Target: cupin domain-containing protein from Bradyrhizobium (possibly one domain of it), with the sequence LAAQPLWRDPDSGYRRRHASPPDAASGIEIIVVDLPAGARVSYSPWGRNAFTQQLLMLVGAVCVHIDAKTVRLRDGDCLDFDVMRAVTFENETKQDARYVIITRRGTSYGKM
Starting binder, a 68-residue minibinder and the first template: SETRAVMRQVRDLIAEGKPASPKMGNKLSHLRFLRADALDEGDHELAAEIERVIEEAEAAVREYWRRQ

Here is the predicted structure of the unmutated complex.
């Protein structure tokens, strides 16, 4: 298997690992994130793309801020969201968090 | 174009000395999906251009960690 890229913020301890093979025929990407206690990360929207994401919470808890809404997730919870809005993931707890992001290519496959 | 804007942002992160940041990882994920779309549309020139930018960023990340 090819080595999985690792993206890291040494100040916060944030880690992002691309777990799935690149260019998989499934059109699915799987990313494992470690979001330490007190850390946060924000991403700009991917523009007007037909991609969807799900977050599966594995360990600990995070808050997901999208627009004016905040959703709190803890281990076992799953959130379905799109990439068209900016998102912030925040761990306000004293425990390190781990979650998975699954991204799928969208609507041209589903066109009927 | 959106795709060209994301490619520019990747190169900007390299120039800023931040190729290993989580933002770069997110943008490369975005580019891989855009490359797949370009291939589905038959735009092989754009797909190759995206691939070169991804390769440039991955090389920059490897160099960054080598020097740490």
């Amino acid at each position: 298997l090819a080595a999985q890229p690792l993206w890291r913020d040494p100040d916060s301890g944030y880690r992002r690992r691309h777990a799935s093979p690149p260019d998989a025929a499934s059109g699915i990407e799987i990313i494992v994130v470690d979001l330490p206690a007190g850390a946060r990360v924000s991403y700009s929207p991917w523009g007007r793309n037909a991609f969807t994401q799900q977050l599966l919470m594995l360990v600990g808890a995070v808050c997901v801020h999208i627009d004016a809404k905040t959703v709190r997730l803890r281990d076992g919870d799953c959130l379905d969201f799109d990439v068209m809005r900016a998102v912030t993931f925040e761990n306000e707890t004293k425990q390190d968090a781990r979650y998975v992001i699954i991204t799928r290519r969208g609507t041209s496959y589903g066109k009927m | 174009s959106e795709t060209r804007a994301v490619m520019r942002q990747v190169r900007d992160l390299i120039a800023e000395g931040k190729p290993a940041s989580p933002k770069m990882g997110n943008k490369l994920s975005h580019l891989r999906f855009l490359r797949a779309d370009a291939l589905d549309e038959g735009d092989h020139e754009l797909a190759a251009e995206i691939e070169r930018v991804i390769e440039e960023a991955e090389a920059a990340v490897r160099e960054y960690w080598r020097r740490q």
Every structure and every outcome below is computed by a model, not measured in a laboratory, so whether any of these designs really binds is unknown.

## Trial 1: positions 19 and 30

In the template, the binder's Pro19 sits in a loop and makes only slight contact with the target's Trp7. His30, on helix 2, lies against the target's Trp46 and hydrogen-bonds to its backbone. What happens with two edits together, proline 19 to valine and histidine 30 to tyrosine?

Result: the mutant is a much poorer predicted binder, and the template stays. Neither new side chain is placed with confidence, so there are no new contacts to compare. Tyrosine is bulkier than histidine and may not fit beside Trp46, but the two edits cannot be separated.

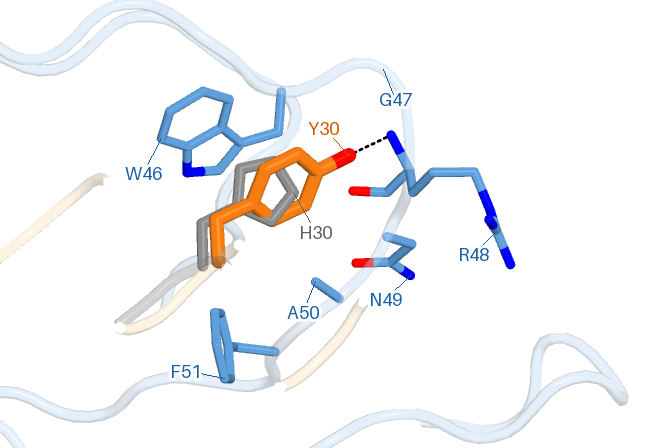
Close-up of histidine 30 to tyrosine near target residues Trp46 to Phe51, with the old side chain gray, the new one orange and the target blue. In every panel, a dashed line is a polar contact in that particular model; the description keeps to bonds found in a majority of the models.

## Trial 2: position 37

Asp37, on helix 2, touches the target's Phe51 and forms a salt bridge with its Arg105. Does the interface need that negative charge? The edit is aspartate 37 to serine.

Result: predicted affinity is about the same, and the template stays. Ser37 makes only faint contact with Phe51 and Arg105, and the salt bridge is gone. The backbone of the binder's neighboring Ala36 now hydrogen-bonds to Arg105, which may help offset the loss. Asp40, which also pairs with Arg105 in the template, may be another reason the charge at 37 is dispensable.

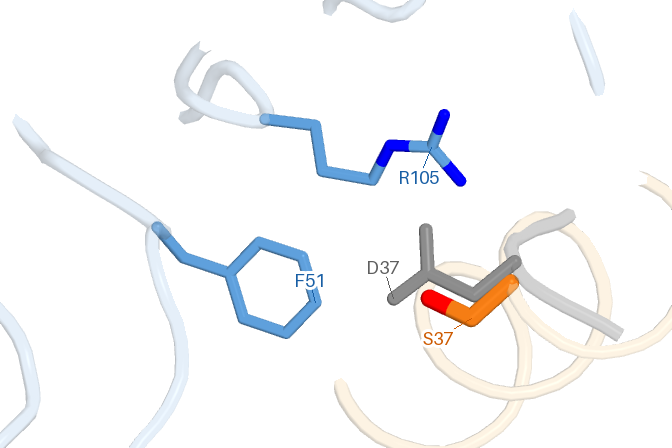
Close-up of aspartate 37 to serine, with target residues Phe51 and Arg105.

## Trial 3: positions 2 and 26

Glu2, on helix 1, hydrogen-bonds to the target's Asn49. Asn26, on helix 2, rests on the target's Tyr43 and Trp46 and hydrogen-bonds to Trp46. How does the design fare with glutamate 2 to tyrosine and asparagine 26 to threonine?

Result: the mutant scores far below the template, which stays. The model cannot place either new residue reliably. Threonine lacks asparagine's amide group, and tyrosine lacks glutamate's charge, so either edit could plausibly cost polar contacts; the pair does not show which matters more.

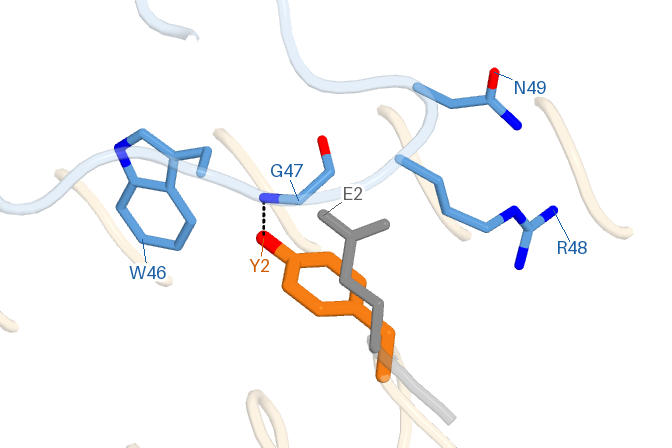
Close-up of glutamate 2 to tyrosine, with target residues Trp46, Gly47, Arg48 and Asn49.

## Trial 4: position 61

Val61 sits on helix 3 and packs against the target's Trp7, a large aromatic residue in a strand. Would a slightly larger greasy side chain serve better there? The edit is valine 61 to leucine.

Result: predicted binding is improved, and this mutant becomes the template. Leu61 still contacts Trp7 and no other contact changes. The likely reason is size: leucine has one more carbon to bury against the aromatic surface.

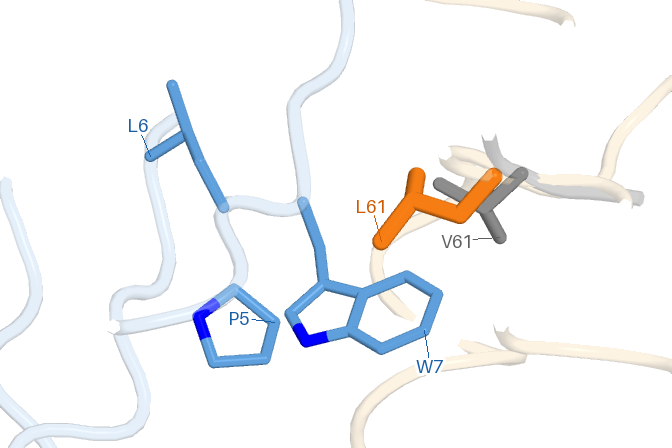
Close-up of valine 61 to leucine, with target residues Pro5, Leu6 and Trp7.

## Trial 5: positions 24 and 26

Met24, on helix 2, also packs on Trp7, while Asn26 keeps its contacts with Tyr43 and Trp46. Can more polar side chains work at this aromatic surface? The edits are methionine 24 to histidine and asparagine 26 to arginine.

Result: the mutant is a better predicted binder and becomes the template. His24 hydrogen-bonds to Trp7, a contact methionine's side chain did not make. Arg26 still lies on Tyr43 and Trp46, but its hydrogen bond now goes to the backbone of the target's Ser44. Leu61 also reaches Pro5. The gain belongs to the pair; nothing here divides it.

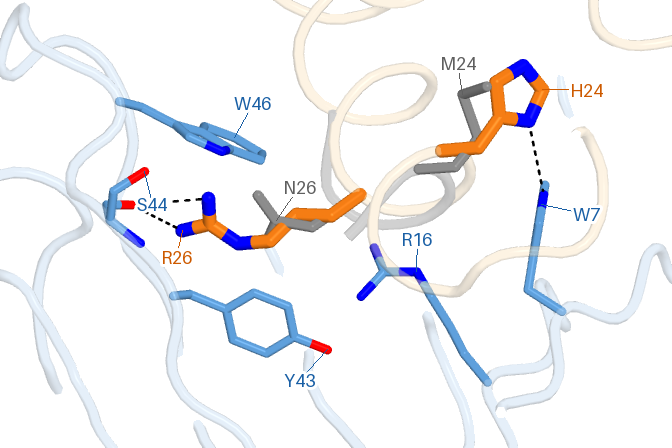
Close-up of methionine 24 to histidine and asparagine 26 to arginine, with target residues Trp7, Arg16, Tyr43, Ser44 and Trp46.

## Trial 6: positions 28 and 65

Leu28, on helix 2, packs on Trp7. Trp65, on helix 3, packs on the target's Leu6 and hydrogen-bonds to its backbone. What follows from leucine 28 to isoleucine with tryptophan 65 to asparagine?

Result: predicted affinity is lower, and the template stays. Ile28 keeps Trp7 and adds the target's His18, but Asn65 only grazes Leu6 and Arg8. Elsewhere, Pro19 loses its backbone hydrogen bond to Trp7 and Phe33 loses contact with Arg104, while His24, His30 and Leu61 each gain a contact. With gains and losses mixed, the contacts do not say which edit is to blame.

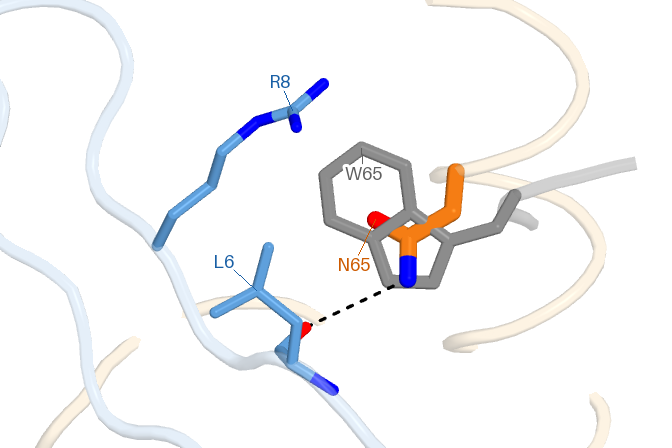
Close-up of tryptophan 65 to asparagine, with target residues Leu6 and Arg8.

## Trial 7: position 33

Phe33, on helix 2, has the broadest reach in the interface, touching the target's Glu29, Trp46, Phe51, Thr103, Arg104 and Arg105. Is any greasy side chain enough here? The edit is phenylalanine 33 to leucine.

Result: the mutant is expected to reduce affinity greatly, and the template stays. Leu33 still meets Trp46, Phe51, Thr103 and Arg105 but gives up Glu29 and Arg104. Leucine is smaller and has no aromatic ring, so it probably fills this site less well.

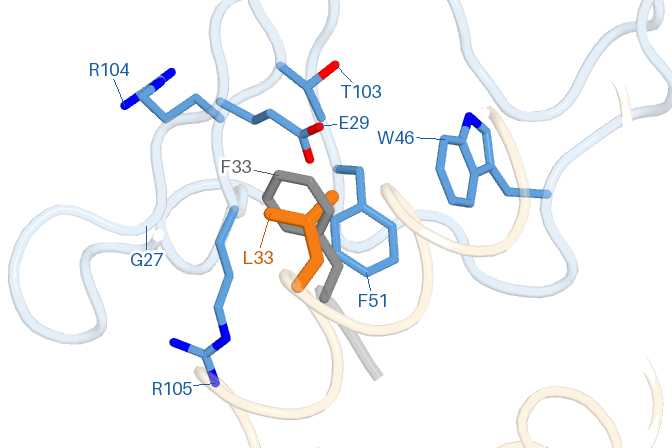
Close-up of phenylalanine 33 to leucine, with target residues Gly27, Glu29, Trp46, Phe51, Thr103, Arg104 and Arg105.

## Trial 8: positions 26 and 30

In the current template, Arg26 contacts Tyr43, Trp46 and the backbone of Ser44, and His30 packs on Trp46. Does this surface accept arginine 26 to histidine together with histidine 30 to arginine?

Result: the mutant is a poorer predicted binder, and the template stays. His26 rests on the same two aromatics and hydrogen-bonds to Trp46. Arg30 packs on Trp46 and hydrogen-bonds to the backbone of Pro45 and Trp46. Phe33 loses Arg104, yet most local contacts are kept or increased, so the contacts do not really explain the drop.

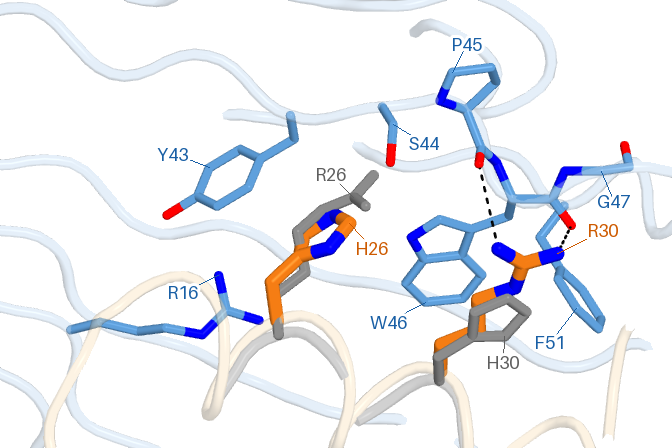
Close-up of arginine 26 to histidine and histidine 30 to arginine, with target residues including Tyr43, Ser44, Pro45 and Trp46.

## Trial 9: positions 40 and 61

Asp40, on helix 2, forms a salt bridge with Arg105, and Leu61 packs on Pro5 and Trp7. What is the effect of aspartate 40 to glutamate, which keeps the charge, with leucine 61 to valine, which trims the greasy side chain?

Result: predicted binding is reduced, and the template stays. Glu40 keeps the salt bridge, while Val61 holds Trp7 but loses Pro5. The smaller side chain is a likely contributor, since the opposite edit at 61 helped by itself in Trial 4. The effect of glutamate 40 remains unresolved.

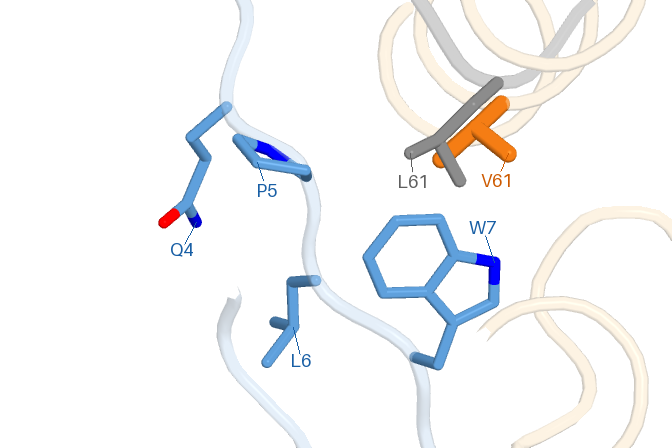
Close-up of leucine 61 to valine, with target residues Gln4, Pro5, Leu6 and Trp7.

## Trial 10: position 22

Pro22, on helix 2, packs on the target's Arg8, Asp9 and Tyr14. Could a more flexible greasy residue do the same job? The edit is proline 22 to leucine.

Result: the mutant scores below the template, which stays. Leu22 keeps Tyr14 and trades Arg8 and Asp9 for Val41 and Tyr43. That is an exchange of contacts rather than a plain loss, so the contacts leave the lower score unexplained.

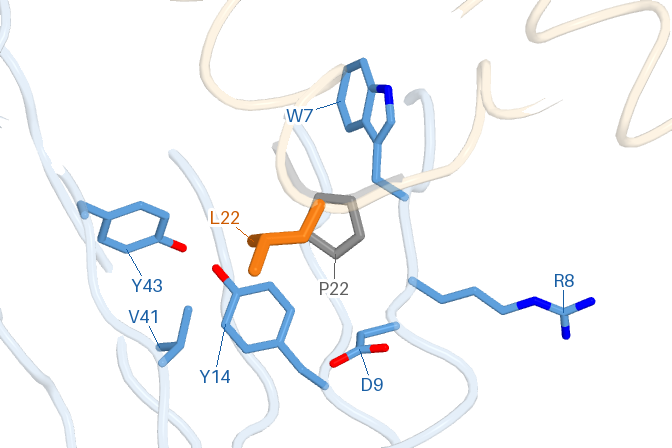
Close-up of proline 22 to leucine, with target residues Trp7, Arg8, Asp9, Tyr14, Val41 and Tyr43.

## Trial 11: positions 29 and 36

Ser29, on helix 2, hydrogen-bonds to the target's Arg16 and Glu29 and packs on Trp46. Ala36, farther along the helix, packs on Arg105. What do serine 29 to glycine and alanine 36 to proline do together?

Result: predicted affinity is far lower, and the template stays. Gly29 has no side chain to hydrogen-bond with and is left with faint contacts to Glu29 and Trp46. Pro36 still packs on Arg105, but proline tends to disrupt a helix when placed within it. Either edit could do harm, and their shares are unknown.

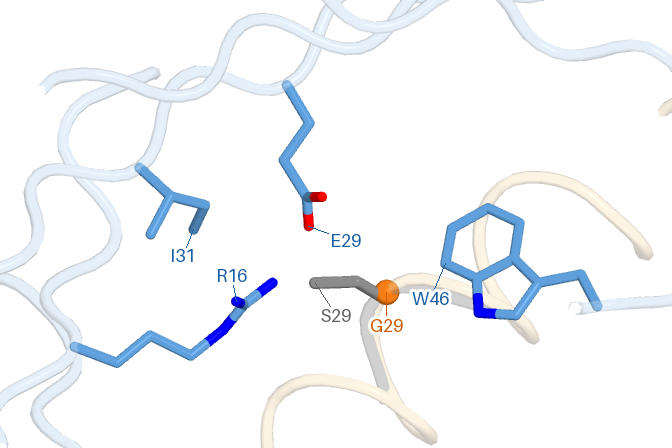
Close-up of serine 29 to glycine, with target residues Arg16, Glu29, Ile31 and Trp46.

## Trial 12: positions 29 and 32

Ser29 is as before, and Arg32, on the same helix, packs on the target's Pro22. Can both be cut back to a small greasy residue? The edits are serine 29 to alanine and arginine 32 to alanine.

Result: the mutant is a much poorer predicted binder, and the template stays. The model gives no trustworthy placement for either alanine. Alanine cannot replace serine's hydrogen bonds or arginine's length and charge, which is a plausible reason, though the edits are not tested apart.

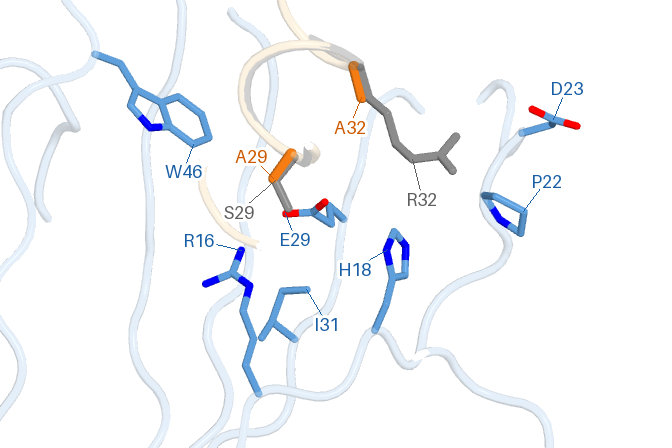
Serine 29 to alanine and arginine 32 to alanine, laid onto the earlier design's pose, with target residues including Arg16, Pro22, Asp23, Glu29 and Trp46.

## Trial 13: positions 26 and 65

Arg26 contacts Tyr43, Trp46 and the backbone of Ser44; Trp65 packs on Leu6 and hydrogen-bonds to its backbone. What changes with arginine 26 to asparagine, the starting residue, and tryptophan 65 to asparagine?

Result: the mutant is expected to enhance affinity and becomes the template. Asn26 packs on Tyr43 and Trp46 and hydrogen-bonds to Trp46. Asn65 keeps the hydrogen bond to Leu6's backbone without the packing. Pro22 shifts from Arg8 to Val41 and Tyr43, and His24 now packs on Trp7, while Ala20's backbone bond to Arg8 and Phe33's contact with Arg104 disappear. The gain is shared by two edits.

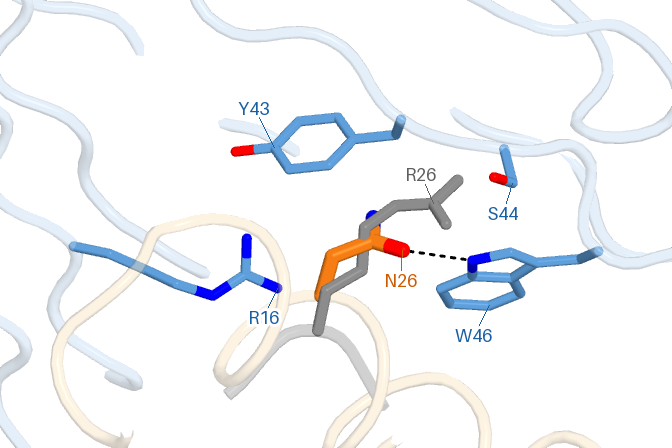
Close-up of arginine 26 to asparagine, with target residues Arg16, Tyr43, Ser44 and Trp46.

## Trial 14: position 30

His30 packs on Trp46 and hydrogen-bonds to its backbone. Is the packing alone sufficient? The edit is histidine 30 to isoleucine.

Result: predicted binding is sharply reduced, and the template stays. Ile30 still packs on Trp46 but cannot hydrogen-bond through its side chain. Asn26 also loses its contacts with Trp46, and Ser29 loses a hydrogen bond to His18. The loss of polarity at 30 is the likely root.

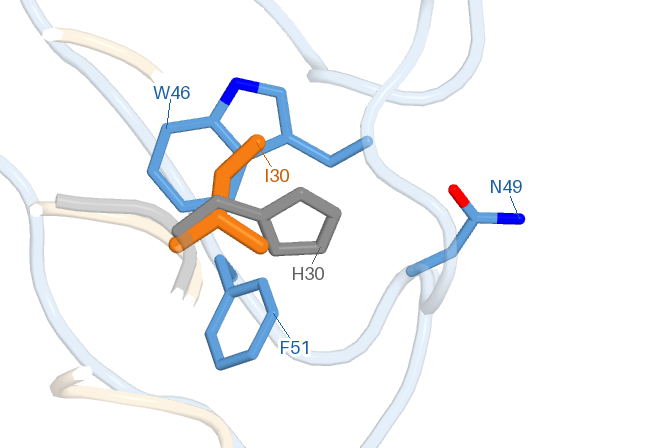
Close-up of histidine 30 to isoleucine, with target residues Trp46, Asn49 and Phe51.

## Trial 15: position 26

Asn26 again packs on Tyr43 and Trp46 and hydrogen-bonds to Trp46. With asparagine now at 65, how does asparagine 26 to arginine fare as a single edit?

Result: the mutant is a poorer predicted binder, and the template stays. Arg26 keeps both aromatic contacts but hydrogen-bonds to Ser44's backbone instead of Trp46. Gly25's backbone bond to Arg16 and His30's bond to Trp46's backbone are lost too. The longer, charged side chain perhaps disturbs its neighbors.

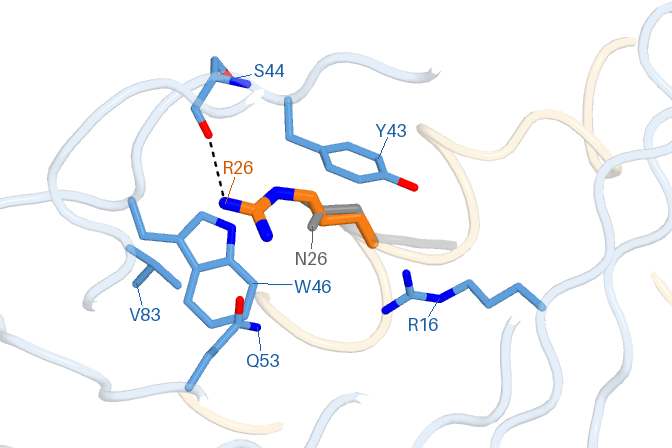
Close-up of asparagine 26 to arginine, with target residues including Arg16, Tyr43, Ser44 and Trp46.

## Trial 16: positions 28 and 33

Leu28 packs on Trp7, and Phe33 covers Glu29, Trp46, Phe51, Thr103 and Arg105. How does the interface respond to leucine 28 to isoleucine plus phenylalanine 33 to leucine?

Result: predicted affinity is lower, and the template stays. Ile28 touches Trp7 and His18, but Leu33 retains only Trp46, Phe51 and Arg105. The smaller, non-aromatic residue at 33 probably contributes, in line with Trial 7.

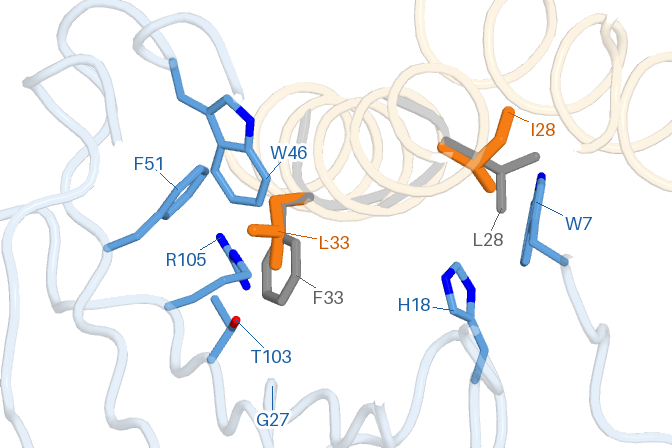
Close-up of leucine 28 to isoleucine and phenylalanine 33 to leucine, with target residues including Trp7, His18, Trp46, Phe51 and Arg105.

## Trial 17: positions 26 and 33

Asn26 and Phe33 both rest on Trp46, each with the wider contacts already described. What comes of asparagine 26 to arginine combined with phenylalanine 33 to leucine?

Result: the mutant scores far below the template, which stays. Arg26 again bonds to Ser44's backbone, and Leu33 loses Glu29. His24's packing on Trp7, His30's bond to Trp46's backbone and Arg32's packing on Pro22 also go. Each edit lowers the prediction when made alone, so a combined loss is unsurprising.

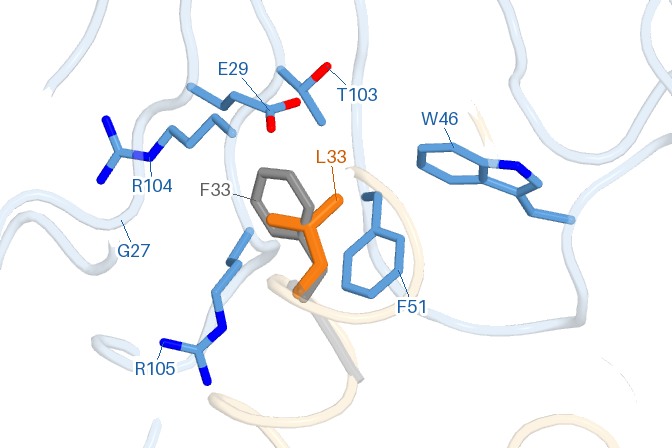
Close-up of phenylalanine 33 to leucine, with target residues including Glu29, Trp46, Phe51, Thr103 and Arg105.

## Trial 18: position 28

Leu28 packs on Trp7. Does the shape of a greasy side chain matter when its size does not change? The edit is leucine 28 to isoleucine, alone.

Result: predicted binding is reduced, and the template stays. Ile28 still packs on Trp7 and no other contact changes, so the contacts do not account for the drop. The two residues differ only in where they branch, which hints that shape matters here.

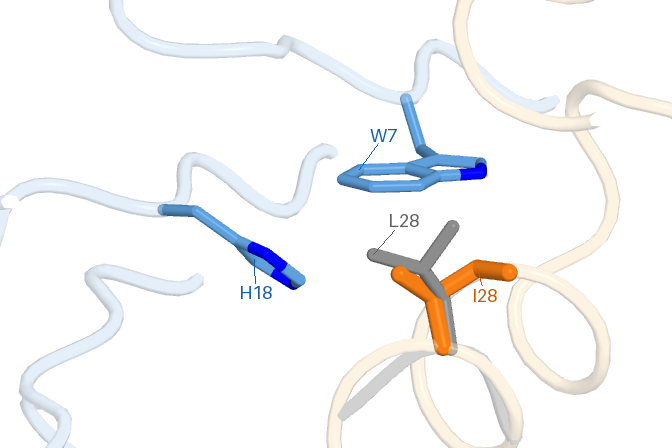
Close-up of leucine 28 to isoleucine, with target residues Trp7 and His18.

## The best design

The template from Trial 13 is the best of the run, and its predicted affinity is far higher than the starting design's. It differs from the start by histidine 24, leucine 61 and asparagine 65: SETRAVMRQVRDLIAEGKPASPKHGNKLSHLRFLRADALDEGDHELAAEIERVIEEAEAALREYNRRQ

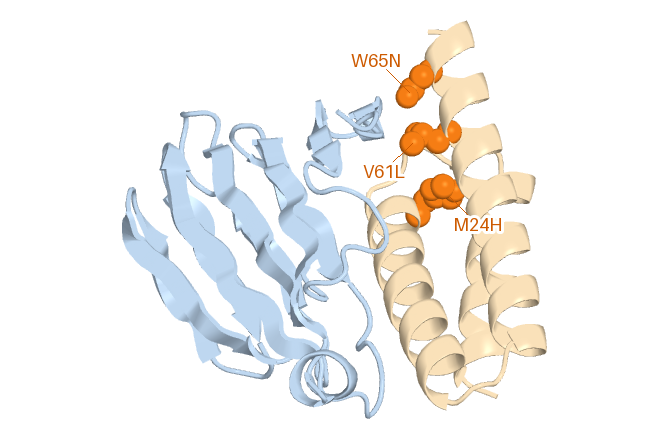
The whole final complex, target pale blue and binder pale orange, with side chains that differ from the start as orange spheres.

## What this target wants from a binder

The predictions favor a helix 2 that covers the target's Trp46 and Trp7, with helix 3 supporting it at Trp7 and Leu6.

Position 33 wants a large aromatic: leucine lowers the prediction alone and in both pairs. Position 30 favors histidine, which can pack on Trp46 and hydrogen-bond to its backbone; isoleucine fails alone, while tyrosine and arginine were tried only in losing pairs. Position 26 favors asparagine over arginine in the final setting, although arginine came in with a winning pair earlier.

Around Trp7, leucine suits 61 better than valine and 28 better than isoleucine. Histidine at 24 and asparagine at 65 belong to the best design, but each arrived with a partner, so their own contributions are unproven. Proline at 22 is preferred to leucine.

Serine at 29 looks worth keeping for its hydrogen bonds, and arginine at 32 for its reach to Pro22 and Asp23, though neither was tested alone. Near Arg105, acidic residues fit the charge, yet the one at 37 can be serine at little predicted cost.

What to avoid, then, is shrinking the aromatic at 33, removing the polar group at 30, and, more tentatively, stripping serine 29 or placing a proline at 36. Keeping a contact is not enough by itself: several mutants hold theirs and still score lower.